Tuning a minibinder against a family 8 glycosyl transferase

The target is a Bacillota protein containing a glycosyl transferase family 8 C-terminal domain, and the sequence here may be just one domain of it. The binding site spans two short helical stretches and nearby loops.

Target sequence: MSNEREGLDILVTFDAGYVGPFKTLAKSLALTNSHFAIRFWFLHDQMDEYLLEDLKVFCQGLGCLWQDISLEEQVFSGSKTTDRYPIAMYYRLLAGDFLPKSLKRVLYLDPDILVINPLDALWKMDLQGKIFAAASHNGILNLSKGVNNVRLKTDHAFFNTGVLLMDLDRMRLEVKQAAIFDLIESKDQELIYPDQDVFNILYGKHSLEIDDTLWNFDPRFYPIYLLRSGGDNDLSWVMDHTAILHFCGRKKPWLDSGYNYFTGLYKHYQKLPLPSHYVQFKGDDSH

Starting binder: MTKAEKEFIRQVKKLKRQLTNAVKHTIGYPDFTPDEVGLFVASAFVIFAEEVEKQYRIYKAKQ

This is the structural model for those sequences.
Amino acid sequence: MSNEREGLDILVTFDAGYVGPFKTLAKSLALTNSHFAIRFWFLHDQMDEYLLEDLKVFCQGLGCLWQDISLEEQVFSGSKTTDRYPIAMYYRLLAGDFLPKSLKRVLYLDPDILVINPLDALWKMDLQGKIFAAASHNGILNLSKGVNNVRLKTDHAFFNTGVLLMDLDRMRLEVKQAAIFDLIESKDQELIYPDQDVFNILYGKHSLEIDDTLWNFDPRFYPIYLLRSGGDNDLSWVMDHTAILHFCGRKKPWLDSGYNYFTGLYKHYQKLPLPSHYVQFKGDDSH
Amino acid sequence: MTKAEKEFIRQVKKLKRQLTNAVKHTIGYPDFTPDEVGLFVASAFVIFAEEVEKQYRIYKAKQ
């Protein structure tokens, strides 16, 4: 067998403080999506070489591919941001500029995510001419949509940018660094969630809405999801059908325990040993 | 009472328990600010009303 598994290309960007959460994400993804040839693309600005090597070795130990891309300073020479809005927050929107031109699609994931079921339906989704696919939490936080629409002067869903399916060819044509930086620098009103607010202002109308219960489930709101489904989307349903648990909020599962129904599941993946650690003592070739 | 009426009442009682649990969870969740709690509780009541209306339509369809 030639191992001609279909490629799954995952985009991540994070600082050194999120190396741990990323490793938890990567373990969960590798275990639930091993039928894909998984490749991580890491966009960063001069991350420490020791950490880059650690991440590479870790991902290879999961049977995944790893490719870091260091951004160059000249990309931002005419678009310097203020201290309030560090440029690193916008790296995901620049993916079309920095990822290889041969790469046509990528799935962006925030590092505070667990993947607990196959991603096939999301990865293969027809974007219907849109640049992005993203979920909103408007179905469970319906009054928040109105607040955000007034605040940002928009009339579409308020998309969460922690999970983005990206058409890179369309991004190369339609996502302009200048437009992003002009918005950041000329903004009269506060950007409360800077990267997410910029996304919704500029690209919300160019996004296909996807099901939050499957692809961007916020565990804090499990009882509201249960209510919205008339009791159908219970814990068993989530374990069977939800693919992406996105641990939004200020209290993170690697720091807290017992605050939501899925914190224990997060801690389980956090503690899981590397598969190669076990295989090493079992799979030594007794020739 | 008809079977359809009994089923409708059962579903509304279930929705009331689910709403109560969602509200208690939201109020007690330490990550939420007071403004967030107010907005999220209000959202839960809107969802409850929508689900009750849905169950009423199911009931009417069986008439």
């Amino acid at each position: 067998m030639s191992n001609e598994r279909e490629g799954l290309d995952i985009l991540v960007t994070f600082d050194a403080g999120y190396v741990g959460p990323f490793k938890t994400l990567a373990k969960s993804l590798a275990l639930t999506n091993s039928h894909f040839a998984i490749r991580f693309w890491f966009l960063h600005d001069q991350m420490d070489e020791y950490l880059l090597e650690d991440l590479k070795v870790f991902c290879q130990g999961l049977g995944c591919l790893w490719q870091d891309i260091s951004l160059e300073e000249q990309v931002f020479s005419g678009s310097k941001t203020t201290d309030r809005y560090p440029i690193a927050m916008y790296y995901r929107l620049l993916a079309g500029d920095f990822l290889p031109k041969s790469l046509k699609r990528v799935l962006y994931l925030d590092p505070d995510i667990l993947v607990i079921n196959p991603l096939d339906a999301l990865w293969k989704m027809d974007l219907q001419g849109k640049i992005f696919a993203a979920a909103s939490h408007n179905g469970i936080l319906n009054l928040s949509k109105g607040v955000n629409n007034v605040r940002l002067k928009t009339d579409h869903a308020f998309f969460n940018t922690g999970v983005l399916l990206m058409d890179l060819d369309r991004m190369r044509l339609e996502v302009k660094q200048a437009a992003i930086f002009d918005l950041i620098e000329s903004k009269d009103q506060e950007l409360i969630y800077p990267d997410q607010d910029v996304f919704n202002i500029l690209y919300g109308k160019h996004s296909l809405e996807i099901d939050d219960t499957l692809w961007n489930f916020d565990p804090r709101f499990y009882p509201i999801y249960l209510l919205r489904s008339g009791g159908d989307n219970d814990l068993s349903w989530v374990m069977d059908h939800t693919a992406i648990l996105h641990f939004c909020g200020r209290k993170k599962p690697w720091l807290d325990s017992g605050y939501n129904y899925f914190t224990g599941l997060y801690k389980h993946y956090q503690k899981l040993p590397l598969p190669s650690h076990y295989v090493q003592f079992k799979g030594d070739d007794s020739h | 009472m008809t079977k359809a009426e009994k089923e409708f009442i059962r579903q509304v009682k279930k929705l009331k328990r689910q709403l109560t649990n969602a509200v208690k969870h939201t109020i007690g969740y330490p990550d939420f600010t007071p403004d967030e709690v107010g907005l999220f509780v209000a959202s839960a009541f809107v969802i409850f009303a929508e689900e009750v209306e849905k169950q009423y339509r199911i009931y009417k369809a069986k008439q």

The binder has 63 residues and meets the target with two helices and the loop between them. Every structure and outcome below comes from computational prediction, with no binding measured. Each mutant is built on and compared with the best design so far, the current lead.

Problem: What do S43D and I47V do together in binder helix 2? S43 touches target L141 and hydrogen-bonds to the target L143 backbone, while I47 rests against target I140, L227 and R228.

Solution: Predicted affinity increases, and both substitutions enter the current lead. D43 hydrogen-bonds to the backbone of target N142, L143 and S144, and to the S144 side chain. V47 keeps the old partners. A carboxylate suits a run of backbone NH groups, which may explain the gain, though neither substitution is tested alone.

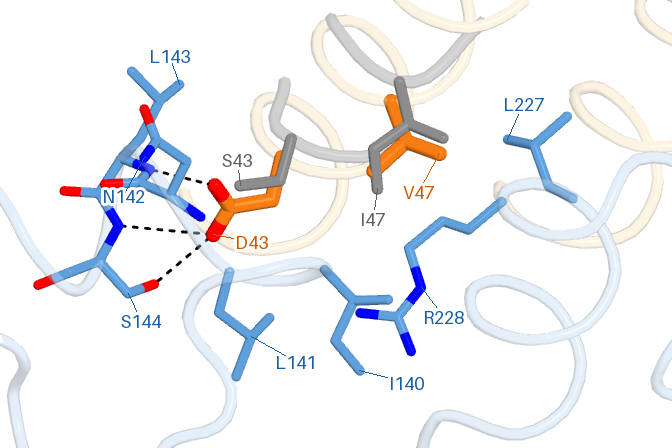
S43D and I47V near target I140 to S144, L227 and R228, with old side chains gray, new ones orange and target residues blue. Dashes in these pictures mark polar contacts in a single prediction; some don't hold up in repeat predictions, and the text doesn't count them.

Problem: How does D43F fare, placing a ring where the binder's aspartate bonds to target N142, L143 and S144?

Solution: Predicted binding is greatly reduced. F43 lies against target N138 to I140, L143 and I224, but the hydrogen bonds vanish. Nonpolar contact apparently cannot replace them.

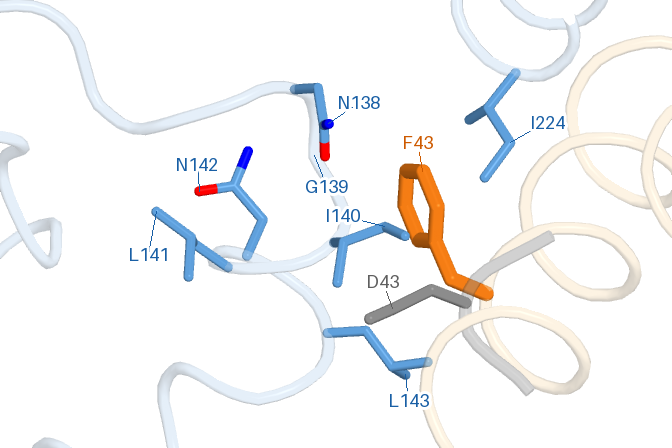
D43F beside target N138 to L143 and I224.

Problem: What happens with D31N in the binder's loop? D31 forms salt bridges with target R220 and R250 and bonds to the backbone of target R250 and K251.

Solution: Predicted affinity decreases sharply. N31 still bonds to that backbone, but its salt bridges are gone, as is the one from binder E36 to target R250. Since asparagine is nearly the same size, charge is the likely difference in this basic patch.

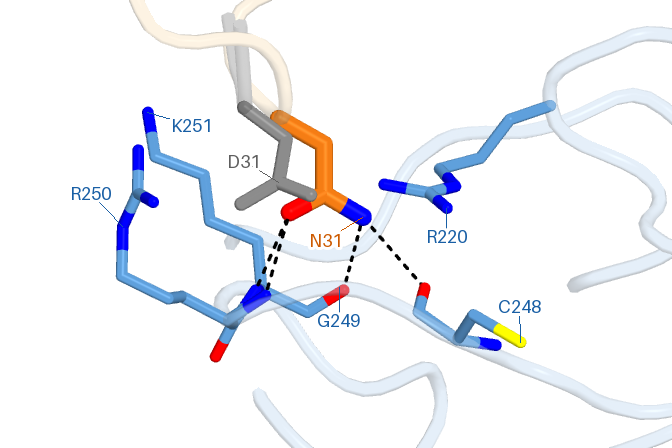
D31N with target R220 and C248 to K251.

Problem: Binder V46, in helix 2, leans on target L143. What does the extra carbon of V46I do?

Solution: Predicted binding is essentially unchanged, so valine stays. I46 only grazes target L143, suggesting that the added bulk finds little to cover.

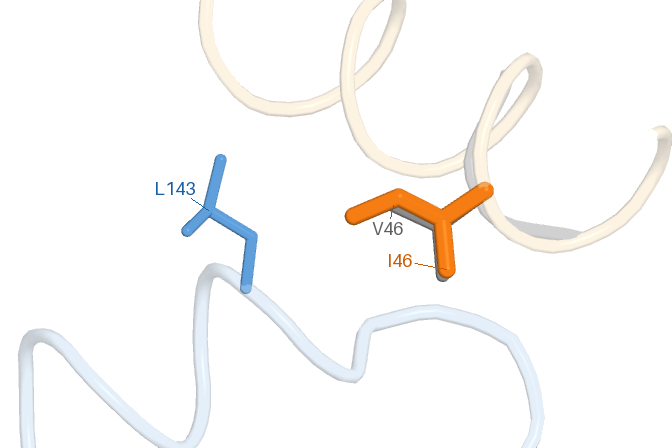
V46I next to target L143.

Problem: What follows from pairing H25D with F48M? In binder helix 1, H25 bonds to the target R220 backbone and touches target P223 and Y261. F48, in helix 2, meets target L227.

Solution: There is a large decrease in predicted affinity. D25 trades the backbone bond for one to target Y261, while M48 still reaches target L227. Losing either ring could loosen the fit, and the two effects cannot be separated.

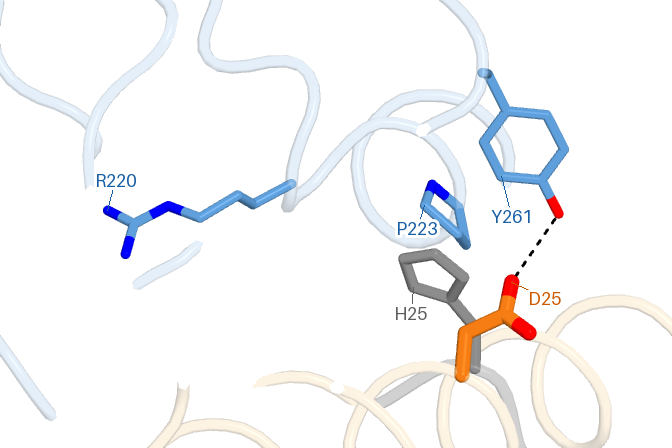
H25D among target R220, P223 and Y261.

Problem: How does the binder respond to F40I with D43S? F40, in helix 2, sits against target L141 and F221, and D43 bonds to target N142 through S144.

Solution: Predicted binding is reduced. I40 keeps both partners, but S43 makes no hydrogen bonds to the target. Their loss is a plausible cause, although the smaller side chain at binder position 40 may contribute.

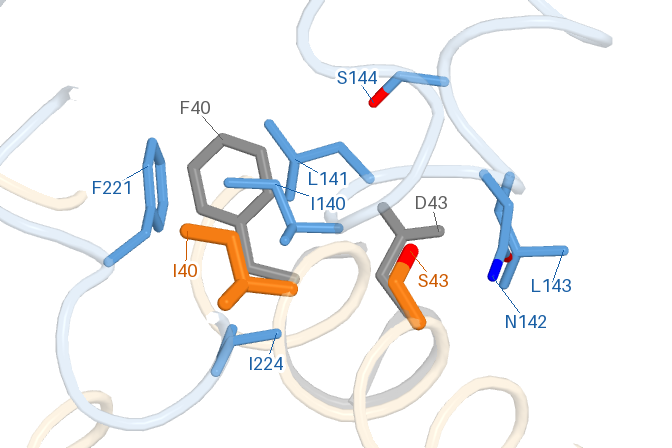
F40I and D43S with target I140 to S144, F221 and I224.

Problem: What about K14N with Y29M? K14, in binder helix 1, bonds to the target G230 backbone. Y29, in the loop, touches target R220 and N260 and bonds to the target Y259 backbone.

Solution: Predicted affinity decreases. N14 hardly reaches target G230, and M29 contacts target R220 and Y259 without a hydrogen bond. Binder D31 also loses its salt bridge to target R250. Either substitution could be responsible.

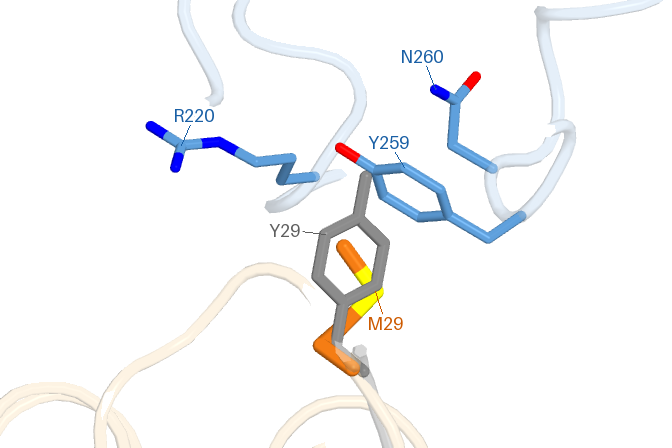
Y29M near target R220, Y259 and N260.

Problem: Binder loop residue P30 just brushes target K251, while D43 bonds to target N142 through S144. What comes of P30W plus D43H?

Solution: Predicted binding is greatly reduced. The binder cannot be placed reliably, so there are no trustworthy contacts to explain the result.

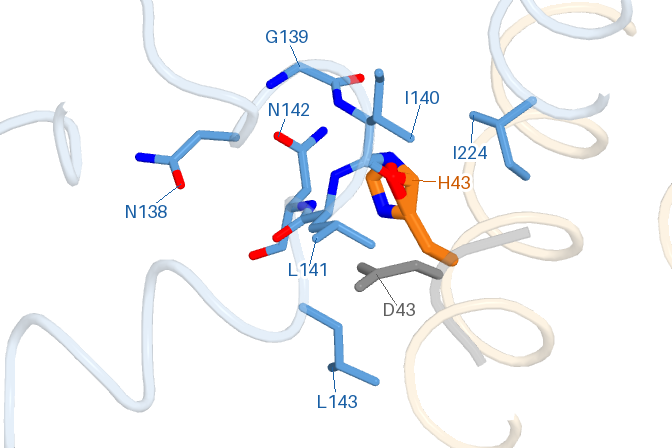
D43H beside target N138 to L143 and I224.

Problem: What if two acids in binder helix 2 become amides, through D43N and E51Q? D43 bonds to target N142 through S144, and E51 lies against target R228.

Solution: This mutant's predicted affinity decreases. N43 keeps bonds to the backbone of target N142 and L143 but loses those to S144, while Q51 gains one to the target R228 backbone. An amide probably accepts hydrogen bonds less well than D43 does, though E51Q may share the cost.

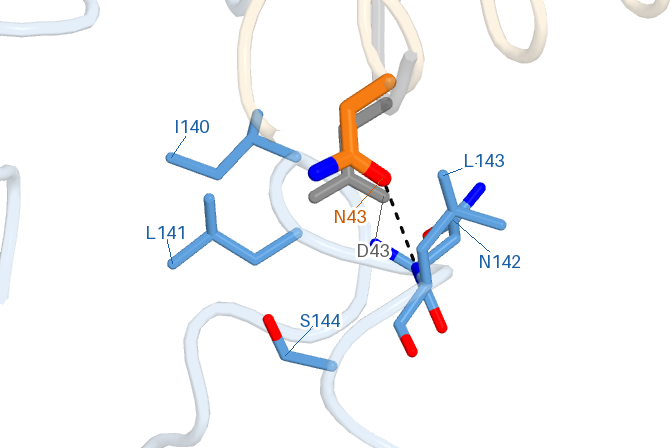
D43N alongside target I140 to S144.

Problem: What does Y29L do alone, replacing the binder ring that meets target R220, Y259 and N260?

Solution: Predicted affinity decreases steeply. L29 retains only target R220, and the salt bridge from binder D31 to target R250 again disappears. Tyrosine may both span this patch and steady the loop in a way that leucine and methionine do not.

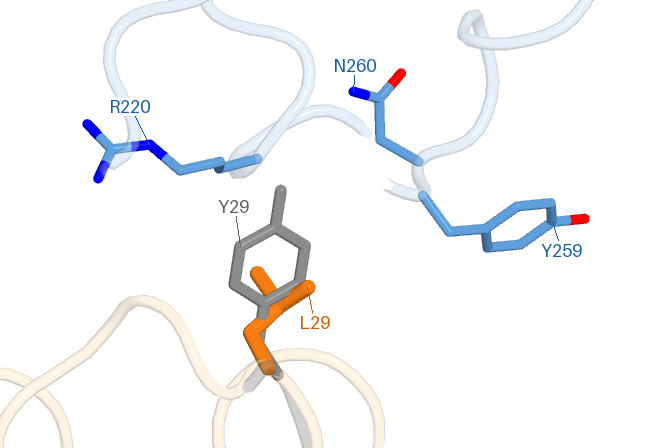
Y29L with target R220, Y259 and N260.

Problem: How do F40P and K54M play out in binder helix 2? F40 contacts target L141 and F221, whereas K54 only skims target R228.

Solution: Predicted binding is much reduced, and the complex is too uncertain to interpret. Proline tends to disrupt helices, which makes it a suspect, but this pair cannot settle the matter.

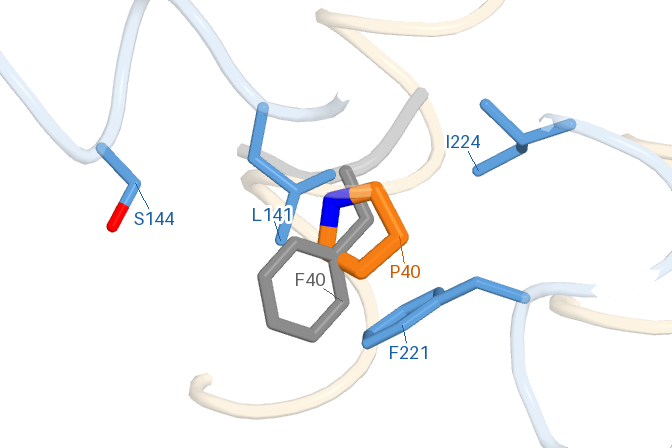
F40P near target L141, S144, F221 and I224.

Problem: Binder Q18, in helix 1, rests on target L227. What is the effect of Q18L?

Solution: Predicted binding is improved, and L18 joins D43 and V47 in the current lead. Leucine keeps target L227 and adds target L226 and G230. A nonpolar side chain probably suits these neighboring leucines better than an amide does.

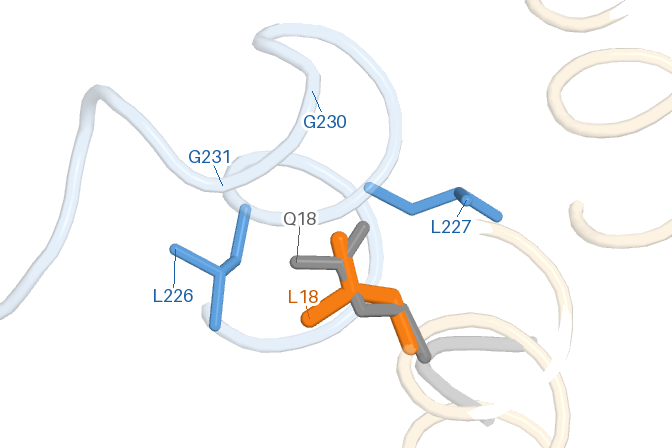
Q18L against target L226, L227, G230 and G231.

Problem: What results from D31Y with E51D? In the current lead, D31 engages target G249 to K251, including a salt bridge to R250, and E51 forms a salt bridge with target R228.

Solution: A large decrease in predicted affinity follows. Y31 keeps some contact with target R250 and K251, but D51 scarcely reaches the target. Both salt bridges go, along with one from binder E50 to target R228. Lost charge pairing at either site could account for it.

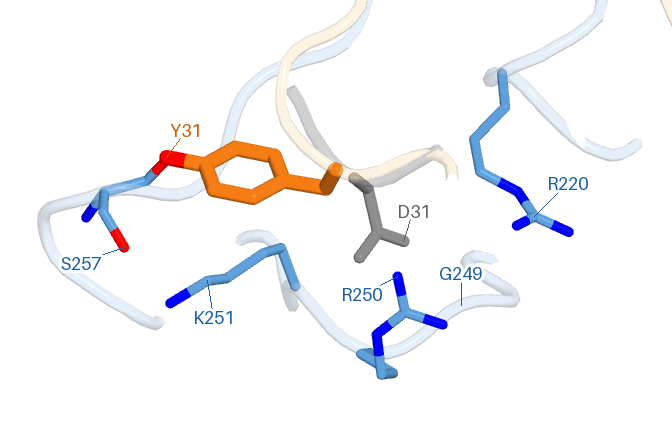
D31Y among target R220, G249 to K251 and S257.

Problem: Suppose a charge moves along binder helix 2, through A44E and E51A. A44 touches target I224 and E51 pairs with target R228, so what changes?

Solution: Predicted binding is reduced. E44 still meets target I224, while target R228 loses its salt bridges to both binder E50 and E51. The cost may come from those losses, from setting a charge against isoleucine, or from both.

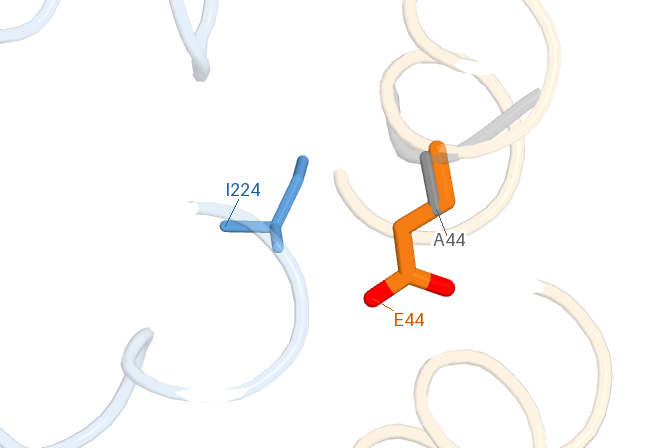
A44E next to target I224.

Problem: Where do L19V and D43V take the design? L19, in binder helix 1, touches target L227, and D43 bonds to target N142 through S144.

Solution: Predicted affinity decreases. V19 still meets target L227, while V43 contacts target I140 and I224 and forms no hydrogen bonds. That loss fits the other replacements of D43, though L19V may also matter.

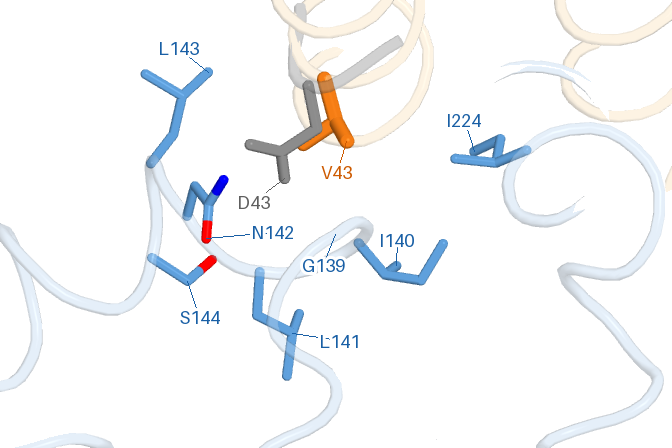
D43V beside target G139 to S144 and I224.

Problem: What does F40P do by itself, replacing the binder ring that lies against target L141 and F221?

Solution: Predicted binding is greatly reduced. P40 keeps target F221 but loses L141, and binder L39, A44 and E50 each lose a contact too. Proline alone is enough, probably because it removes nonpolar surface and disturbs helix 2.

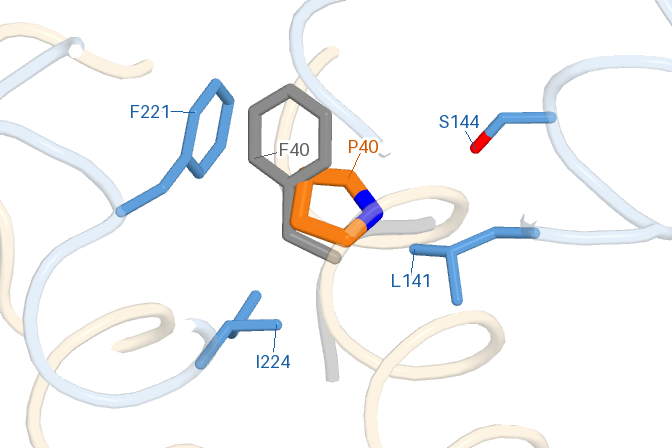
F40P with target L141, S144, F221 and I224.

Problem: Binder E50, in helix 2, forms a salt bridge with target R228. How does E50L compare?

Solution: Predicted affinity decreases. L50 makes only glancing contact with target N142, and binder E51 loses its own bridge to target R228. The two glutamates seem to hold that arginine together.

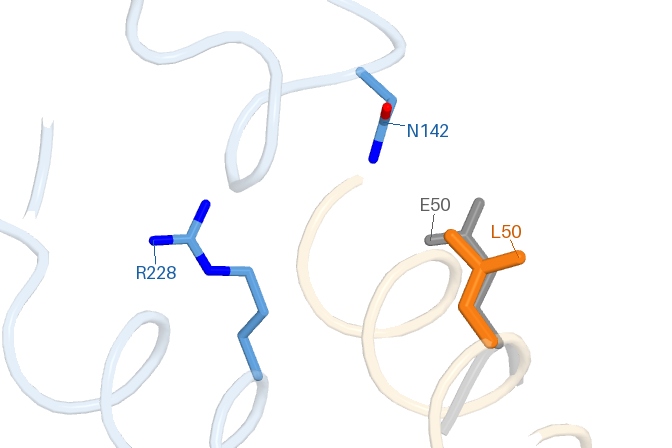
E50L near target N142 and R228.

The best design carries Q18L, S43D and I47V. Its predicted binding is greatly improved over the start, and its interface is modelled with confidence.

Final binder: MTKAEKEFIRQVKKLKRLLTNAVKHTIGYPDFTPDEVGLFVADAFVVFAEEVEKQYRIYKAKQ

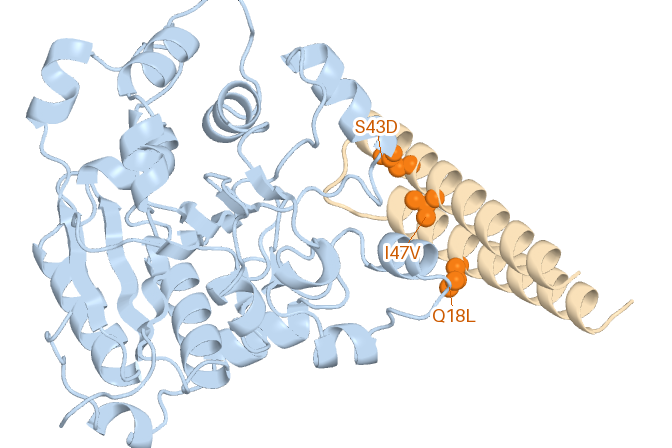
The whole complex, with the target pale blue, the binder pale orange and the side chains from Q18L, S43D and I47V as orange spheres.

So what does this target want? The predictions favor acids at specific binder positions: D43 to accept hydrogen bonds from target N142 through S144, D31 in the basic patch around target R250, and E50, probably with E51, beside target R228. They also favor leucine at binder position 18 against target L226 and L227, tyrosine at 29 across target R220, Y259 and N260, and phenylalanine at 40 against target L141 and F221. Valine and isoleucine serve about equally at binder position 46, while the case for keeping K14 and H25 rests only on paired substitutions.

The predictions argue against neutralizing binder D31, replacing D43 with a nonpolar side chain, trading Y29 or E50 for leucine, and putting proline at position 40. Added hydrophobicity is favored where it meets a nonpolar patch without displacing a salt bridge or hydrogen bond.